Client: Which surface of the target, a PemK/MazF family toxin from Deinococcus, does this nanobody cover?

Target: MTRGKAYPRGAVVLVDLDPSTGSEQGRKRPCIVLSDMKTVRTSGSRPLYFIVPLTTANKLTGPLAPQLKARPGGLPADSTALIMHARAIDPARIVRQWGTVDAQDVATLQAALRVLAEG

Starting nanobody: QVQLVESGGGLVQPGGSLRLSCAASGFTDNIDEMAWFRQAPGKEREGVSWLLIFFGKTTYVDSVKDRFTISRHNANNTVYLQMNMLKPEDTAIYYCAASDNFGGFKAPSDYTYWGQGTQVTVSS

In silico complex, binder last:
Amino acid sequence: MTRGKAYPRGAVVLVDLDPSTGSEQGRKRPCIVLSDMKTVRTSGSRPLYFIVPLTTANKLTGPLAPQLKARPGGLPADSTALIMHARAIDPARIVRQWGTVDAQDVATLQAALRVLAEG
Amino acid sequence: QVQLVESGGGLVQPGGSLRLSCAASGFTDNIDEMAWFRQAPGKEREGVSWLLIFFGKTTYVDSVKDRFTISRHNANNTVYLQMNMLKPEDTAIYYCAASDNFGGFKAPSDYTYWGQGTQVTVSS
Repeated sequence: MTRGKAYPRGAVVLVDLDPSTGSEQGRKRPCIVLSDMKTVRTSGSRPLYFIVPLTTANKLTGPLAPQLKARPGGLPADSTALIMHARAIDPARIVRQWGTVDAQDVATLQAALRVLAEG
Repeated sequence: QVQLVESGGGLVQPGGSLRLSCAASGFTDNIDEMAWFRQAPGKEREGVSWLLIFFGKTTYVDSVKDRFTISRHNANNTVYLQMNMLKPEDTAIYYCAASDNFGGFKAPSDYTYWGQGTQVTVSS
């Protein structure tokens, strides 16, 4: 279902990260949208979304692996954000949205991206 | 449009092990959660274990914790329940269920898709 739906910053979404293989089902991954709705809307053509993938499977720590807590209406499970794997994606890769994280979680992710970019 | 088929049940002695399988077919891309339920004679169907498909989080009812393990093979859309150290009170029909929504630890009425069940009997 894609009725011209826009995904706001903080949206917790399922993203198909490698559909070119056609048969992989383990390649879909929960992500958080960090792109600005304004930026997405003003690109004119097919805008790209900036996302950070999530995992529950590892115990990475540190400034590039922020820990995010589950909460009603937000993340369904406690998750680690994989800042080093942040990337732009075509919105067609977004399968659905589960919720939206709060402004504090967005700020935490933005701070981690600044650490990545500034050293 | 999603079909679930359980297998692996049977008769086993106390302390034994069984592995249940739940093969999912059809349009499974919309399934967010899979779970095992069980129903003993004369009792209501109760939750045993839950798996959040894309997050990988597993949860267990206390009575089976450390004895049962839920897992999934991505390649074949099959969910398993490894049952170790089986007790007579584990005797029940075991059902696989799936939901296209999150709710965590959902009641049976919250699940859309169900298998037909597989009997597990733990007896001398």

Consultant: A patch of strands and loops, with nonpolar L14, P30, P76, A77 and W98, polar T56, and positively charged K28 and R96. The binder meets it with D29 and D32 in CDR1, F54, F55 and K57 in CDR2, and F102 in CDR3. Numbering is sequential along each chain, and mutations always refer to the binder. Every structure and outcome here is a computational estimate, with nothing measured.

Client: Does F54->D + F55->N gain or lose affinity relative to the start?

Consultant: It loses a great deal of predicted affinity, and no reliable pose emerges. F54 lies against the target's L14, K28 and W98, while F55 touches P30, T56, P76, A77 and W98. Small polar side chains probably cannot replace rings on so much nonpolar surface.

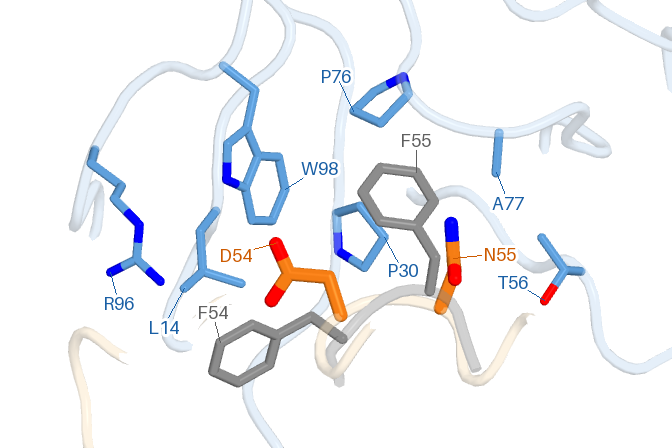
F54->D + F55->N overlaid on the earlier pose near target L14, P30 and W98, with old side chains gray, new ones orange and target residues blue. Here and below, any dashes link polar atoms that lie close in one sampled model; a bond that most other predictions lack is treated as absent in the text.

Client: Is it true that D32->N + F102->I leaves binding unaffected?

Consultant: Yes, predicted binding is essentially unaffected. N32 trades a salt bridge with target R96 for a hydrogen bond and keeps the one to W98. I102 covers target P76 and W98 as the ring does. Binder D29 loses its salt bridge to K28, while F54 and R72 reach target Q25. The start remains the running best.

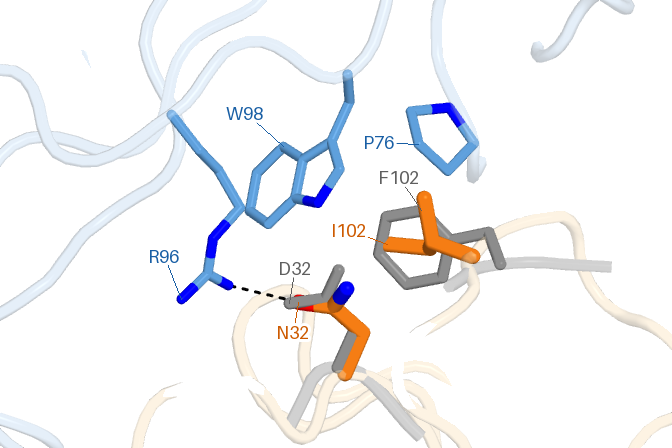
D32->N + F102->I beside target P76, R96 and W98.

Client: Your verdict on D32->A + F55->Y: help, hindrance or neither?

Consultant: A large predicted hindrance, with no dependable pose. Alanine cannot make D32's polar bonds to target R96 and W98, and tyrosine adds a hydroxyl where F55 is closely surrounded. Either could be responsible.

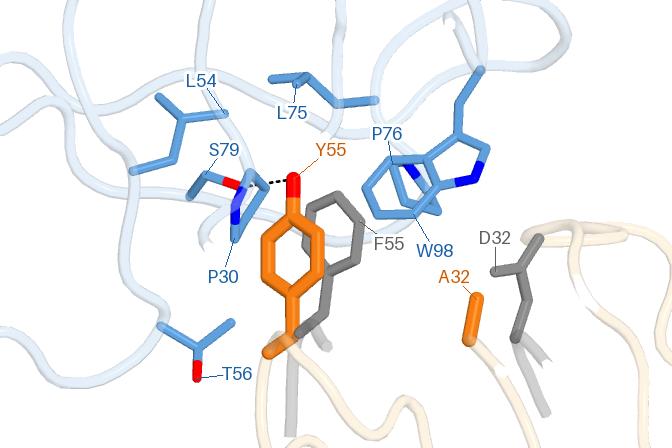
D32->A + F55->Y with target P30, T56, P76 and W98.

Client: Does N30->S + F102->L gain or lose affinity?

Consultant: It gains predicted affinity and becomes the running best. Binder position 30 only grazes target R96 either way, and L102 meets the same P76 and W98 as F102. Leucine may fit there more comfortably, but the contacts do not show which mutation matters.

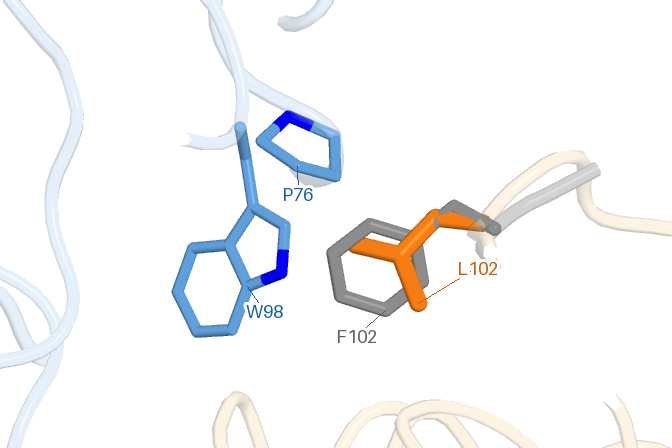
F102->L against target P76 and W98.

Client: Would F54->Y + F105->W leave binding unaffected?

Consultant: Yes, the prediction is about level, so neither is kept. Y54 retains the ring's contacts with target L14, K28 and W98, suggesting room for a hydroxyl. Neither residue at binder position 105 touches the target consistently.

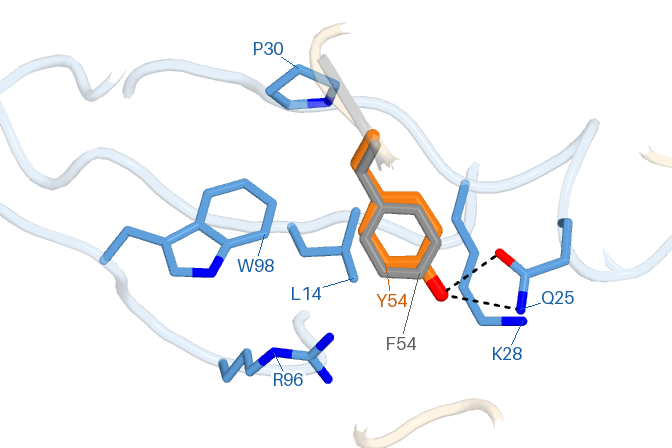
F54->Y near target L14, K28 and W98.

Client: Is D29->G + F55->L a help or a hindrance?

Consultant: A severe hindrance in the prediction, which finds no convincing pose. D29's backbone hydrogen-bonds to target R96, and glycine could loosen that loop. Leucine stays nonpolar but lacks F55's broad, flat face against target P30, T56, P76 and W98. The two effects cannot be separated.

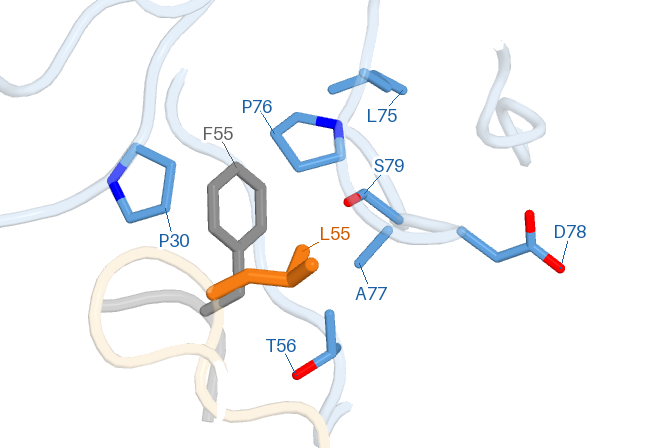
F55->L overlaid on the earlier pose near target P30, T56 and P76.

Client: Does affinity rise or fall with D29->P + D32->Q?

Consultant: Predicted affinity falls sharply, again without a trustworthy pose. Proline restricts the backbone and has no amide hydrogen, which may disrupt the bond to target R96. Glutamine removes D32's charge, as the tolerated asparagine does, but its extra length may misplace the bonds to R96 and W98.

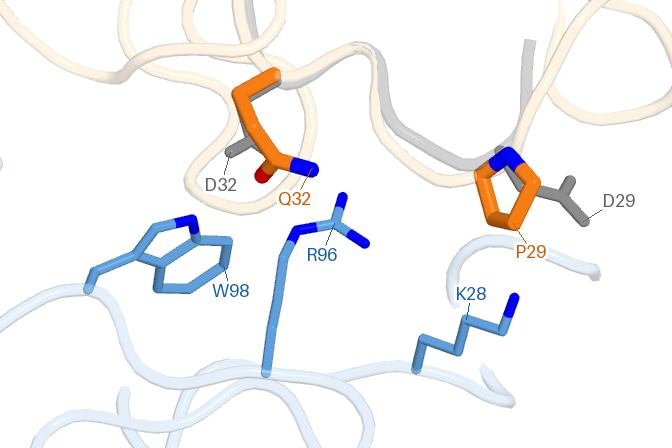
D29->P + D32->Q overlaid on the earlier pose near target K28, R96 and W98.

Client: Is binding unchanged by T28->I + K57->Y?

Consultant: Essentially, yes, by prediction, and the running best stands. Binder position 28 has no stable contact before or after. Y57 rests on target A77 as the lysine does, while F55 loses touch with A77.

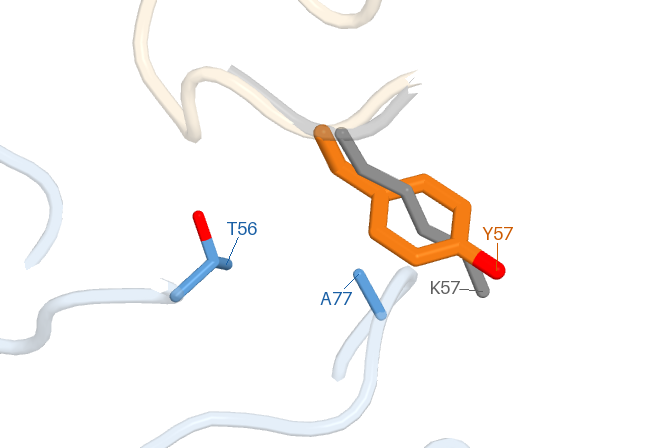
K57->Y beside target T56 and A77.

Client: Does L52->I + L102->I help or hinder?

Consultant: Neither, as computed, so both leucines stay. I52 only brushes target P76, where L52 sits against it, and I102 keeps P76 and W98. Both sites seem to tolerate a shift in side-chain branching.

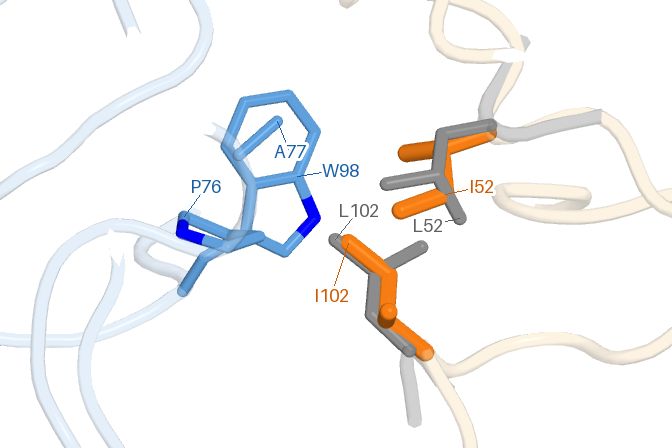
L52->I + L102->I around target P76, A77 and W98.

Client: Does F54->Y + K57->Y + N101->S gain or lose affinity?

Consultant: It gains predicted affinity, and all three enter the running best. Y54 keeps target L14, K28 and W98, Y57 keeps A77, and F55 lets go of A77. Binder position 101 has no steady contact either way. Each tyrosine appears in an earlier neutral pair, so the gain could come from their combination or from the serine; the contacts do not settle it.

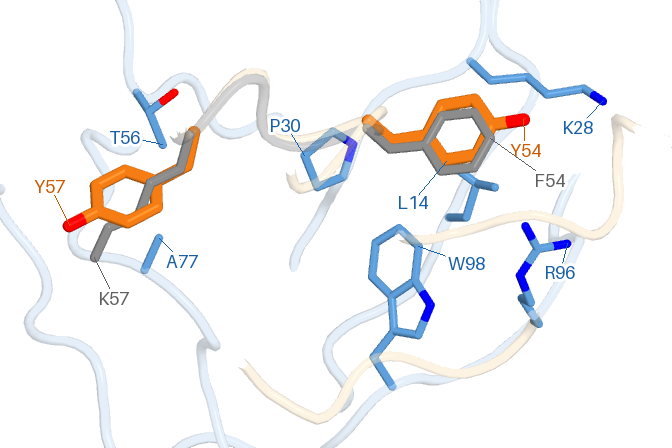
F54->Y + K57->Y near target L14, K28, A77 and W98.

Client: Is it true that G56->E + D110->N makes no difference?

Consultant: No, predicted binding rises, and both carry forward. Binder G56 hardly reaches target T56, whereas E56 hydrogen-bonds to it through the backbone. Replacing flexible glycine may steady CDR2, though N110, which like D110 has no lasting contact, could contribute indirectly.

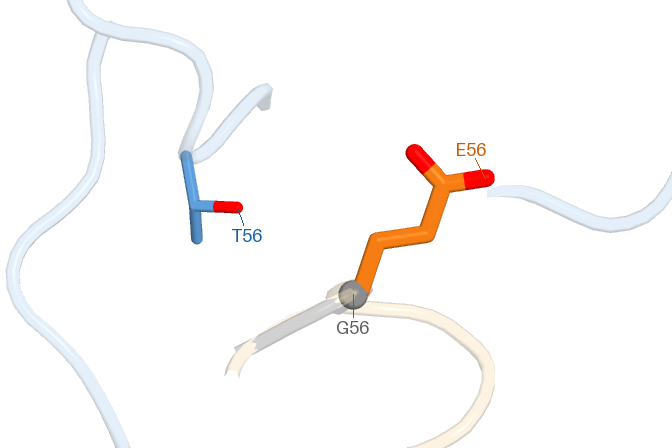
G56->E beside target T56.

Client: What is your verdict on D29->E + Y54->K?

Consultant: A major predicted hindrance, and the binder adopts a different pose. D29's backbone bond to target R96 and Y54's contacts with L14, K28 and W98 disappear. K54 instead lies against target T56, which E29 just skims. Lysine plausibly suits the original site poorly, lacking a ring and bringing positive charge near target K28, but E29 may share the blame.

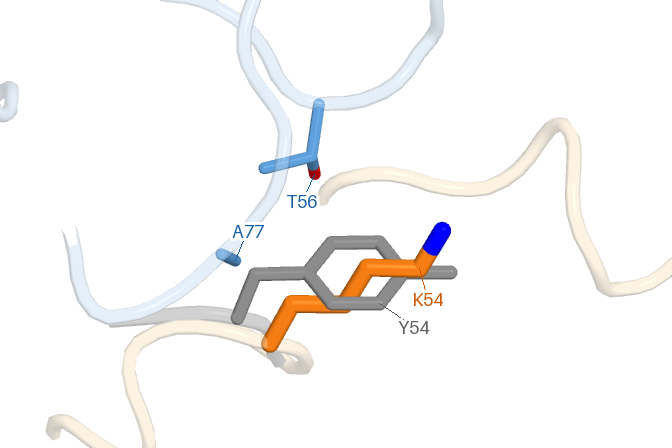
Y54->K near target T56 and A77, with the old binder overlaid on the new pose.

Client: Is affinity gained or lost with E33->A + D100->R?

Consultant: Gained, in the prediction, making this the running best. Neither position holds a contact before or after. However, binder I53 now nestles against target Q25 and forms a backbone hydrogen bond with it, and Y54 also reaches Q25. Replacing two acidic residues may let the loops settle differently.

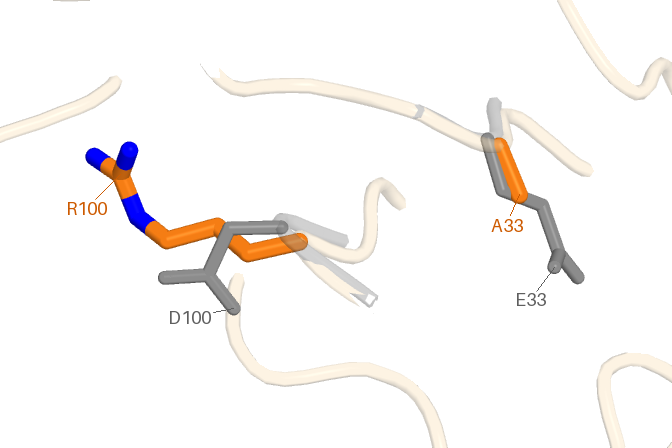
E33->A + D100->R, with no target residue close enough to be drawn.

Client: Would I53->V + F105->L leave binding as it is?

Consultant: No, predicted binding drops steeply. V53 loses both of I53's links to target Q25, and L105 loses the contact with target P76 that F105 makes in the running best. Y54 also slips off Q25 and F55 off target L75, and a new hydrogen bond from S30 to R96 does not compensate. The smaller side chains probably leave the interface underfilled.

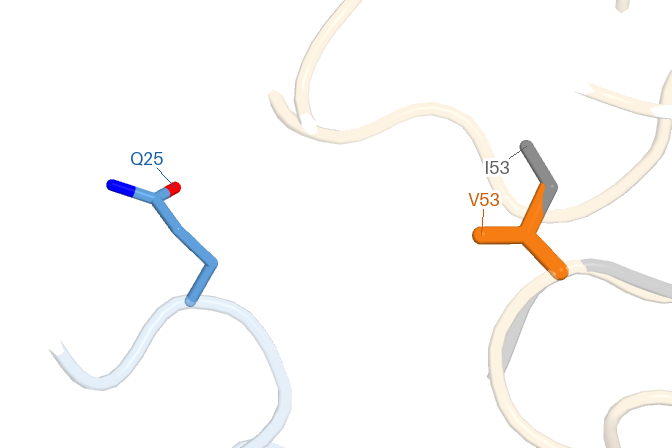
I53->V beside target Q25.

Client: And S30->D + I31->P: help, hindrance or neither?

Consultant: Neither, by prediction, so the running best holds. D30 grazes target R96 as serine does, and P31 gives up I31's faint contact with it. Binder D29 regains its salt bridge with target K28, while I53 and Y54 lose Q25. Those shifts may offset each other, and they suggest that losing Q25 need not be costly in itself.

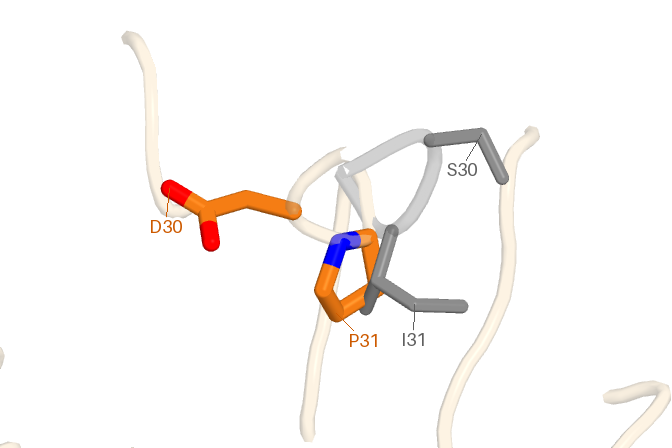
S30->D + I31->P, with the old binder overlaid on the new pose and no target residue close enough to be drawn.

Client: Which design is best overall?

Consultant: The one carrying N30->S + E33->A + F54->Y + G56->E + K57->Y + D100->R + N101->S + F102->L + D110->N. It is predicted to bind far better than the start, and its modelled interface is confident.

Final nanobody: QVQLVESGGGLVQPGGSLRLSCAASGFTDSIDAMAWFRQAPGKEREGVSWLLIYFEYTTYVDSVKDRFTISRHNANNTVYLQMNMLKPEDTAIYYCAASRSLGGFKAPSNYTYWGQGTQVTVSS

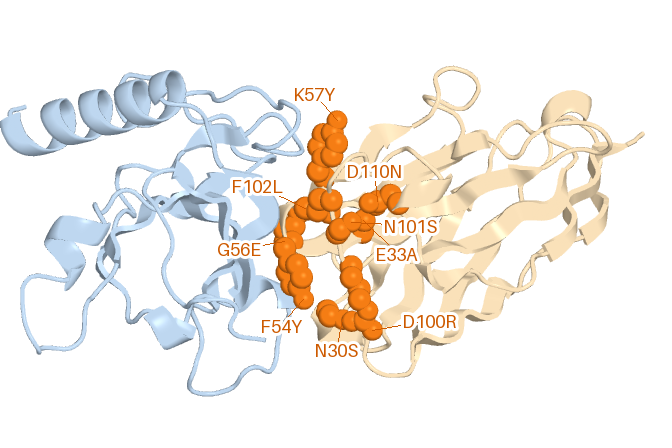
The final complex, with the target pale blue, the binder pale orange and side chains that differ from the start as orange spheres.

Client: So what does this target want from a binder?

Consultant: The predictions favor an aromatic core in CDR2: phenylalanine or tyrosine at binder position 54, against target L14, K28 and W98, and phenylalanine at 55, against P30, T56, L75, P76 and W98. Backbone hydrogen bonds from binder F55 and E56 hold target T56, with Y57 covering T56 and A77. Binder I53, Y54 and framework R72 engage target Q25.

Around that core, they favor nonpolar cover for target P76 from binder L52, F105 and leucine or isoleucine at 102, which also meets W98. Binder position 32 suits a short polar partner for target R96 and W98, either aspartate or asparagine.

They argue against replacing binder D29 or F55, putting a charge at 54, or shrinking I53 and F105 together. Each of those changes comes only in paired mutations, so individual blame remains uncertain.